The target is an S24 family peptidase from Lactobacillaceae, possibly a single domain of the full protein.

Target sequence: MGLKADTVVDKIHDTVVQLLPARQQNVYTYTEDQLKQQQNENVLPFPEQREIVTGCGTAAGAPIDGDTQDAEVSKTRVNVGDIPSSADEIVTVEGDSMEPDYPKYSQIFVRWQDTIDDGDLAVVRVADEGVTFKQVSRDYQQKKIVLHSLNDAYPDRYLDPEDVSIIGVVLN

Starting design, an 84-residue minibinder: SREESDAIFAFREIMRGYNQELLIRQVYGESIESLEELAEEFREALEEAIEENPEFADRLRELAGRNEAMFASELDSYAERLAQ

All structures and outcomes described here are predictions from a structural model, and none has been verified by experiment.

In round 1, the N19→S variant is predicted to bind about as well as the starting design, which remains the reference. N19, in the binder's first helix, rests against the target's loop residues D114 and T115. Serine gives up T115 but stays against D114 and hydrogen-bonds to its backbone. Nearby, the binder's R12 loses its salt bridge to that aspartate, so the gains and losses may simply cancel.

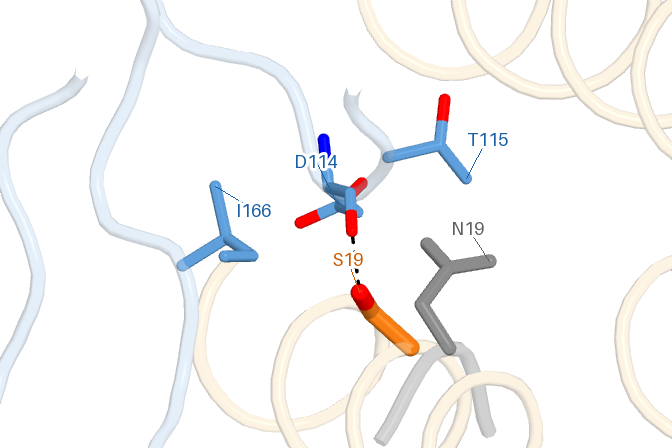
N19→S beside the target's D114, T115 and I166, with the old side chain in gray, the new one in orange and target residues in blue. The close-ups each come from a single predicted structure, whose polar contacts are dashed; the text counts only contacts that most of the models share.

Round 2 tries I24→L/R81→K, and the predicted result is a loss. In the first helix, I24 covers the target's P161 and E162, whereas leucine, which branches farther from the backbone, reaches only E162. In the third helix, lysine keeps R81's contact with the target's Y140 and adds a salt bridge to D118. Poorer cover of the proline is a plausible cost, but the two changes cannot be judged separately.

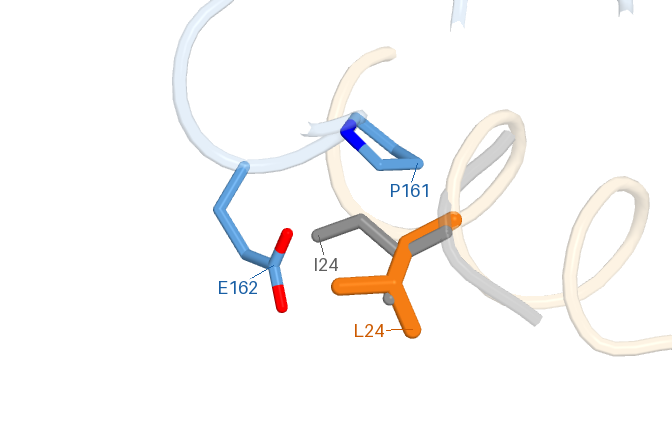
I24→L with the target's P161 and E162.

M15→Q, in round 3, is likely to benefit binding, and the variant becomes the reference. M15, in the first helix, lies against the target's D114, while glutamine makes no lasting contact. The binder settles differently: its N19 now hydrogen-bonds to D114 and its M70 meets T115, although its R12 lets go of the target's W112, D114 and I167. Taking a greasy side chain away from a carboxylate may leave room for a better polar partner.

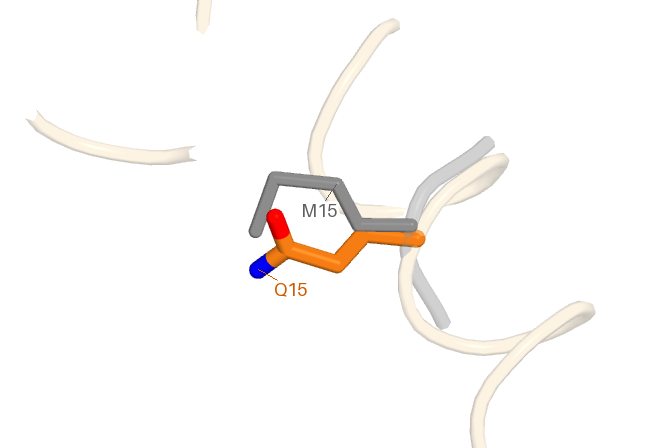
M15→Q, with the old binder laid onto the new pose and no target residue near enough to be drawn.

In round 4, the predicted effect of Q20→A on binding is strongly detrimental. From the first helix, Q20 hydrogen-bonds to the backbone of the target's P161 and V164, where a short helix runs into a strand. Alanine has neither the reach nor the amide to do this and only grazes S165. The binder moves and picks up contacts elsewhere, which apparently cannot replace this anchor.

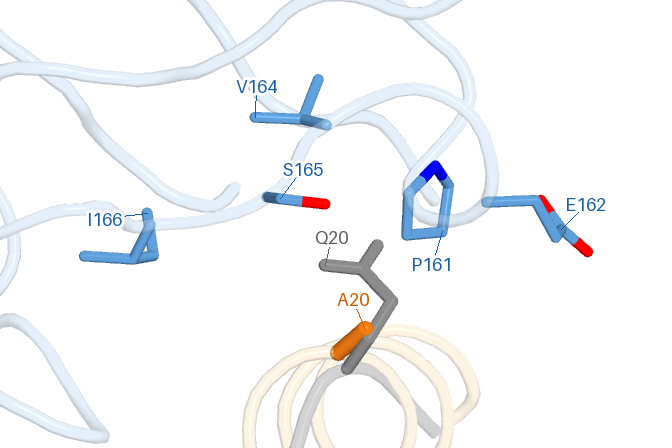
Q20→A with the target's P161, E162, V164, S165 and I166.

R16→Q, in round 5, is expected to hinder binding. R16, also in the first helix, only brushes the target's D65 and D114, and glutamine is just as loosely placed near S165, I166 and I167. These faint contacts explain little. The cost may be indirect, since the binder repositions and its Q20 loses the hydrogen bond to the target's P161.

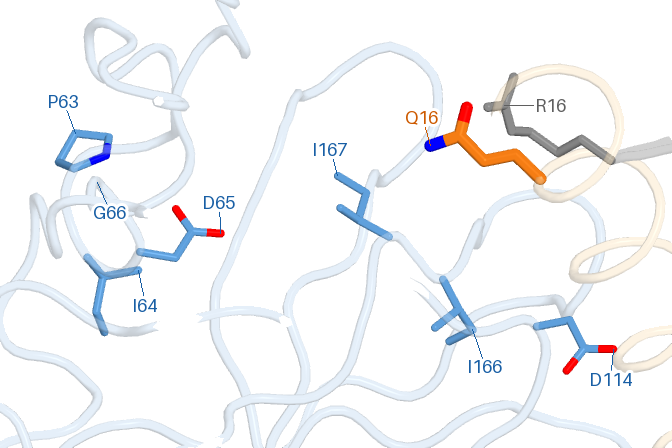
R16→Q among the target's D65, D114, I166 and I167.

The E74→Y variant of round 6 underperforms the reference in predicted binding. E74, in the third helix, touches the target's T115 and forms a salt bridge with R138. Tyrosine can lie against the arginine but offers it no opposite charge, which probably accounts for part of the loss. In the altered pose, the binder's N19 and Q20 also lose their hydrogen bonds to the target's D114 and P161, respectively.

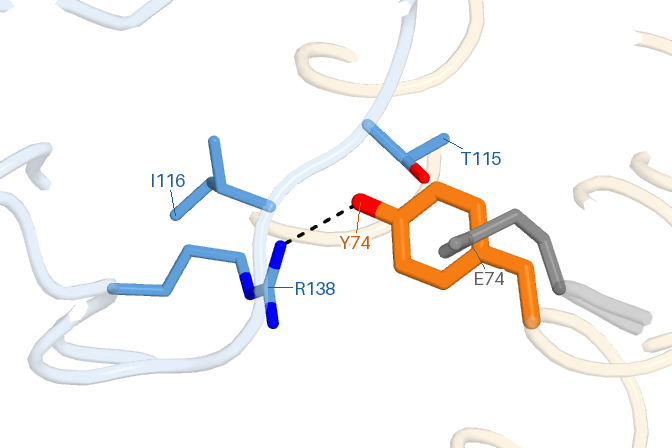
E74→Y with the target's T115, I116 and R138.

For E74→I, in round 7, the prediction is a large loss. Isoleucine keeps the contact with the target's T115 but does not engage R138, and the binder again moves. Tyrosine at least reached the arginine, which may be why it cost less. Both results suggest that this position needs its negative charge more than it needs nonpolar surface.

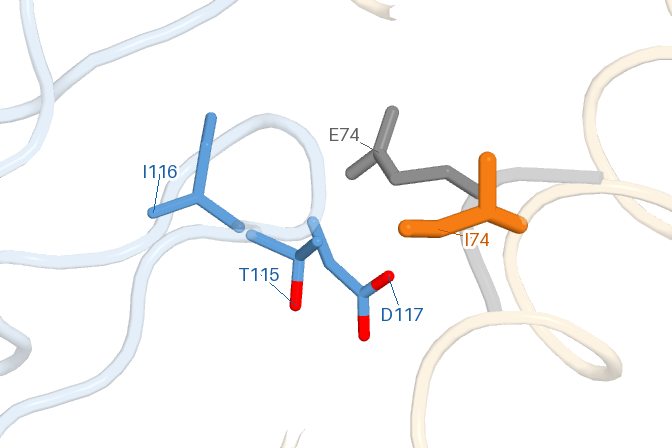
E74→I near the target's T115, I116 and D117, with the old binder laid onto the new pose.

Q20→Y, in round 8, is likely to be very detrimental to binding. Tyrosine lies against the target's E162 and hydrogen-bonds to its backbone, but glutamine's bonds to P161 and V164 are gone. As the binder adjusts, its N19 and M70 lose their links to the target's D114 and T115. Since both a small residue and a large one fare badly, the site seems to depend on the length and geometry of glutamine's amide.

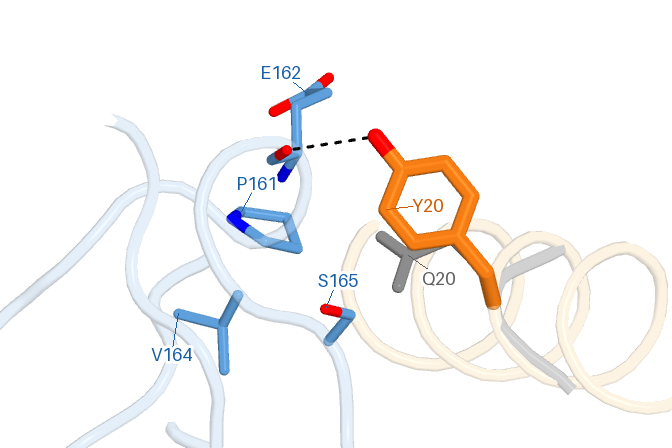
Q20→Y with the target's P161, E162, V164 and S165, the old binder being laid onto the new pose.

In round 9, the modelled effect of R16→P is strongly unfavorable. Arginine's light contacts give way to a faint one with the target's S165. The binder is displaced, and its N19, Q20 and V27 lose interactions with the target's D114, P161 and K144, respectively. Proline lacks the backbone NH that a helix needs, so strain in the first helix could explain why it costs more than glutamine did.

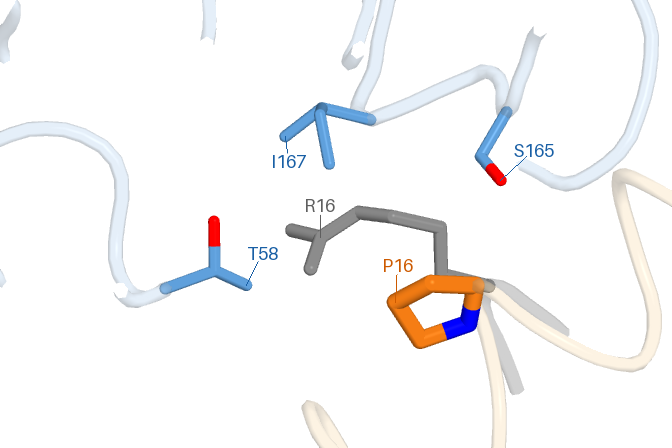
R16→P near the target's T58, S165 and I167, with the old binder laid onto the new pose.

Round 10 brings N19→F/Y28→N, which is predicted to hinder binding. Phenylalanine lies over the target's D114 and T115 but cannot make N19's hydrogen bond. Y28, at the end of the first helix, spreads across the target's K143, P161 and E162 and hydrogen-bonds to E162, while the shorter asparagine scarcely reaches K143. Each change gives something up, and this round cannot apportion the loss.

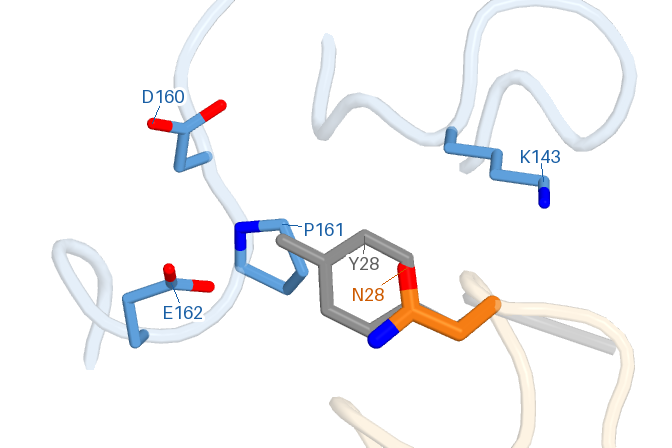
Y28→N with the target's K143, D160, P161 and E162.

In round 11, predicted binding of the Y28→R variant falls far below that of the reference. Arginine forms a salt bridge with the target's E162, but the ring's broad contact with K143, P161 and E162 disappears and the binder changes position. Matching a charge is evidently not enough here. The proline and the hydrocarbon parts of its neighbors probably want a flat aromatic face against them.

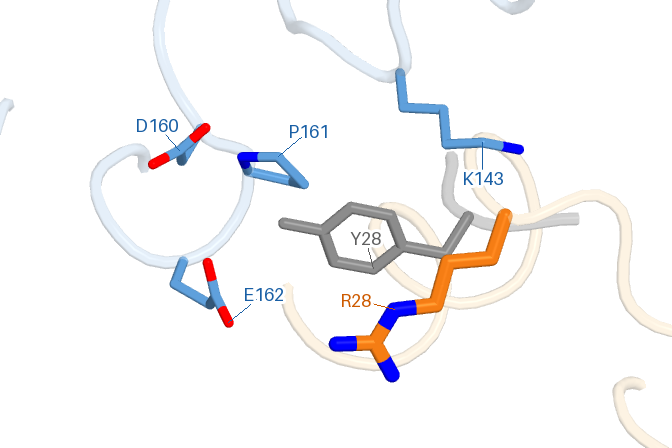
Y28→R with the target's K143, D160, P161 and E162.

The computed verdict on F9→L/E74→M, in round 12, is a large loss. F9, early in the first helix, touches the target's G66, while leucine only skims V53 in the new pose. Methionine holds on to neither of E74's partners, the target's T115 and R138. Losing the salt bridge fits the earlier results at position 74, though a contribution from F9→L cannot be excluded.

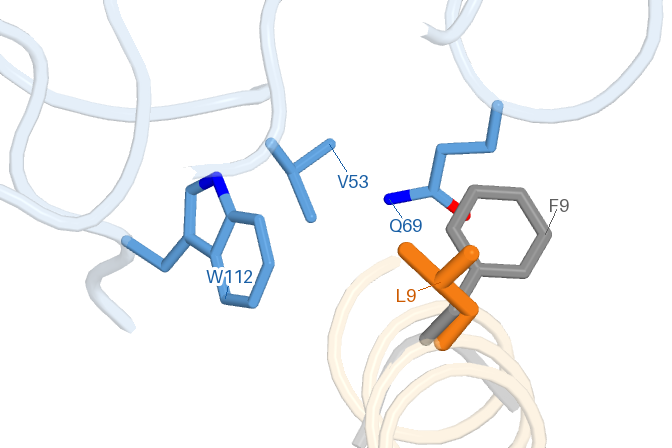
F9→L near the target's V53, Q69 and W112, with the old binder laid onto the new pose.

F9→Y, in round 13, is likely neutral for binding, and the reference stays as it is. Tyrosine drops phenylalanine's contact with the target's G66 and finds no regular partner, while the rest of the interface holds. That contact therefore appears to contribute little.

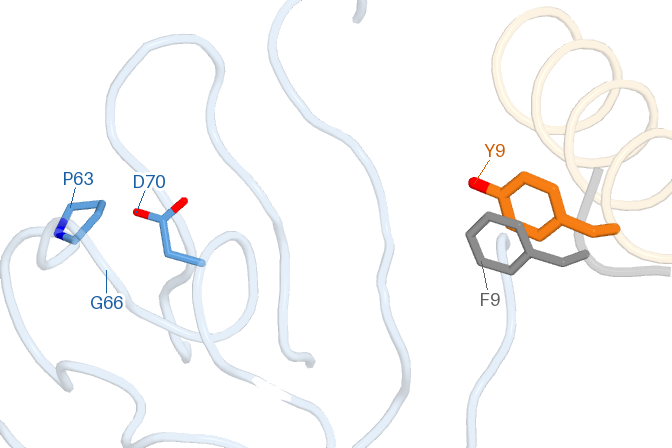
F9→Y with the target's P63, G66 and D70.

In round 14, the predicted effect of E13→H is detrimental. E13, in the first helix, is only marginally in touch with the target's I64, and histidine is equally tentative with G66. The binder moves so that its I8, F9 and R12 meet the target's W112. These contacts do not explain the loss.

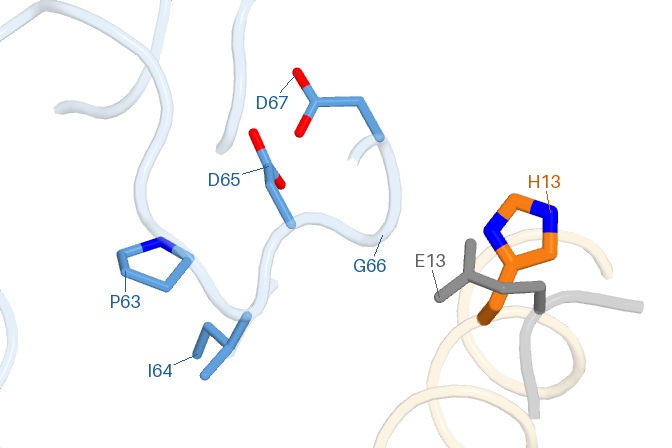
E13→H beside the target's stretch from P63 to D67.

E13→Y, in round 15, is expected to hinder binding. Tyrosine trades the faint contact with the target's I64 for no persistent one. In the resulting pose, the binder's N19 loses its bond to the target's D114, and its Q20 bonds to the backbone of E162 in place of P161. Both replacements at position 13 remove a negative charge, so that charge may matter even without a close partner.

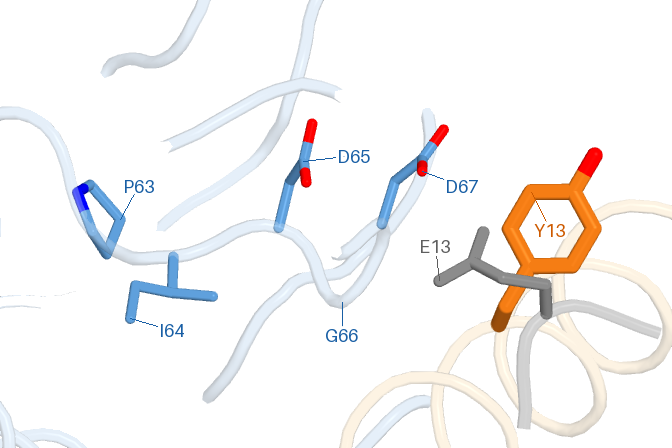
E13→Y beside the target's stretch from P63 to D67.

The N19→G variant of round 16 is predicted to outperform the reference and takes its place. Glycine gives up asparagine's hydrogen bond to the target's D114 and hardly contacts it. The binder resettles, with its I8 and R12 against the target's W112 and its R12 again in a salt bridge with D114. Clearing the side chain may let the helix sit better against this loop, although serine brought no benefit in the starting design. Contact with W112 is unlikely to be the whole reason, since it also returned in many poorer variants.

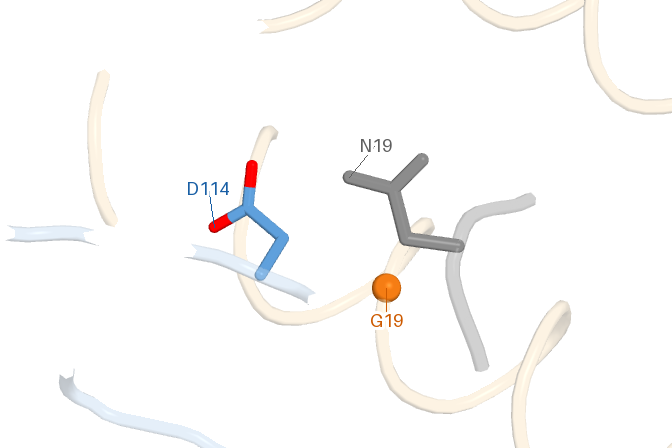
N19→G with the target's D114.

For Q26→E/M70→D, in round 17, the prediction is a gain, and both changes are carried forward. In the first helix, Q26's hydrogen bond to the target's R138 becomes a salt bridge. In the third helix, M70 lay along the target's Q113, D114 and T115, whereas aspartate pairs with R111. Each change puts a carboxylate against an arginine, which plausibly outweighs the loss of methionine's contacts and of the contact between the binder's V27 and the target's K144. Neither was tried alone, so the credit goes to the pair.

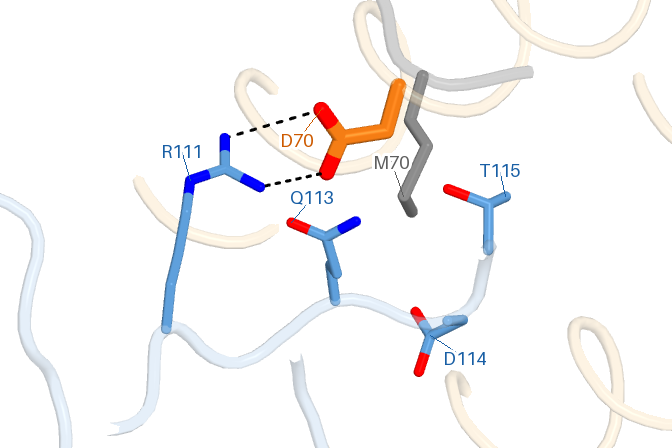
M70→D with the target's R111, Q113, D114 and T115.

The best design overall carries M15→Q/N19→G/Q26→E/M70→D. Its predicted binding is far better than that of the starting design, and its interface is modelled with confidence.

Final design: SREESDAIFAFREIQRGYGQELLIREVYGESIESLEELAEEFREALEEAIEENPEFADRLRELAGRNEADFASELDSYAERLAQ

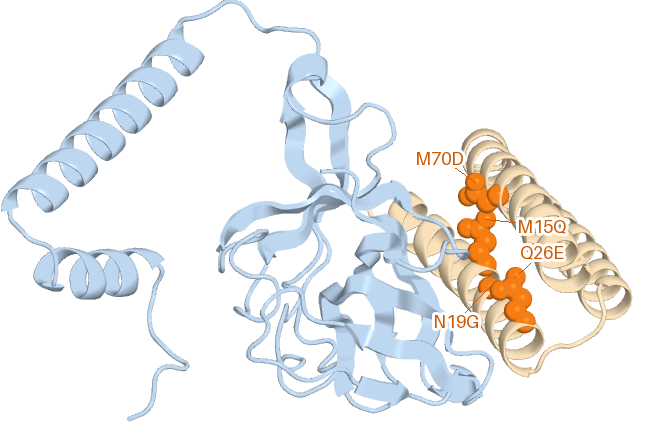
The whole final complex, with the target in pale blue, the binder in pale orange and the side chains that differ from the start as orange spheres.

The predictions favor a binder whose first helix grips the target around P161. This calls for glutamine at binder position 20, to hydrogen-bond with the backbone of the target's P161, E162 and V164, and tyrosine at 28, to cover K143, P161 and E162. The binder's nonpolar L23, I24 and V27 complete this patch, although only I24 was varied, and never alone. Farther along the interface, the binder's I8, R12 and L63 meet the target's W112, and R12 also pairs with D114.

The predictions also favor acidic side chains facing the target's arginines. The evidence is clearest for the binder's E74 against R138. Its E26 against R138 and D70 against R111 are supported as a pair, and in the final model its E13 pairs with R125. Beside the target's D114, the favored residues are a polar glutamine at binder position 15 and glycine at 19, while position 9 accepts phenylalanine or tyrosine.

The changes to avoid, by these predictions, are uncharged replacements for the binder's E13 or E74, alanine or tyrosine in place of Q20, and loss of the ring at Y28, even in exchange for a salt bridge. Arginine is preferred to glutamine at binder position 16, and proline there is strongly disfavored.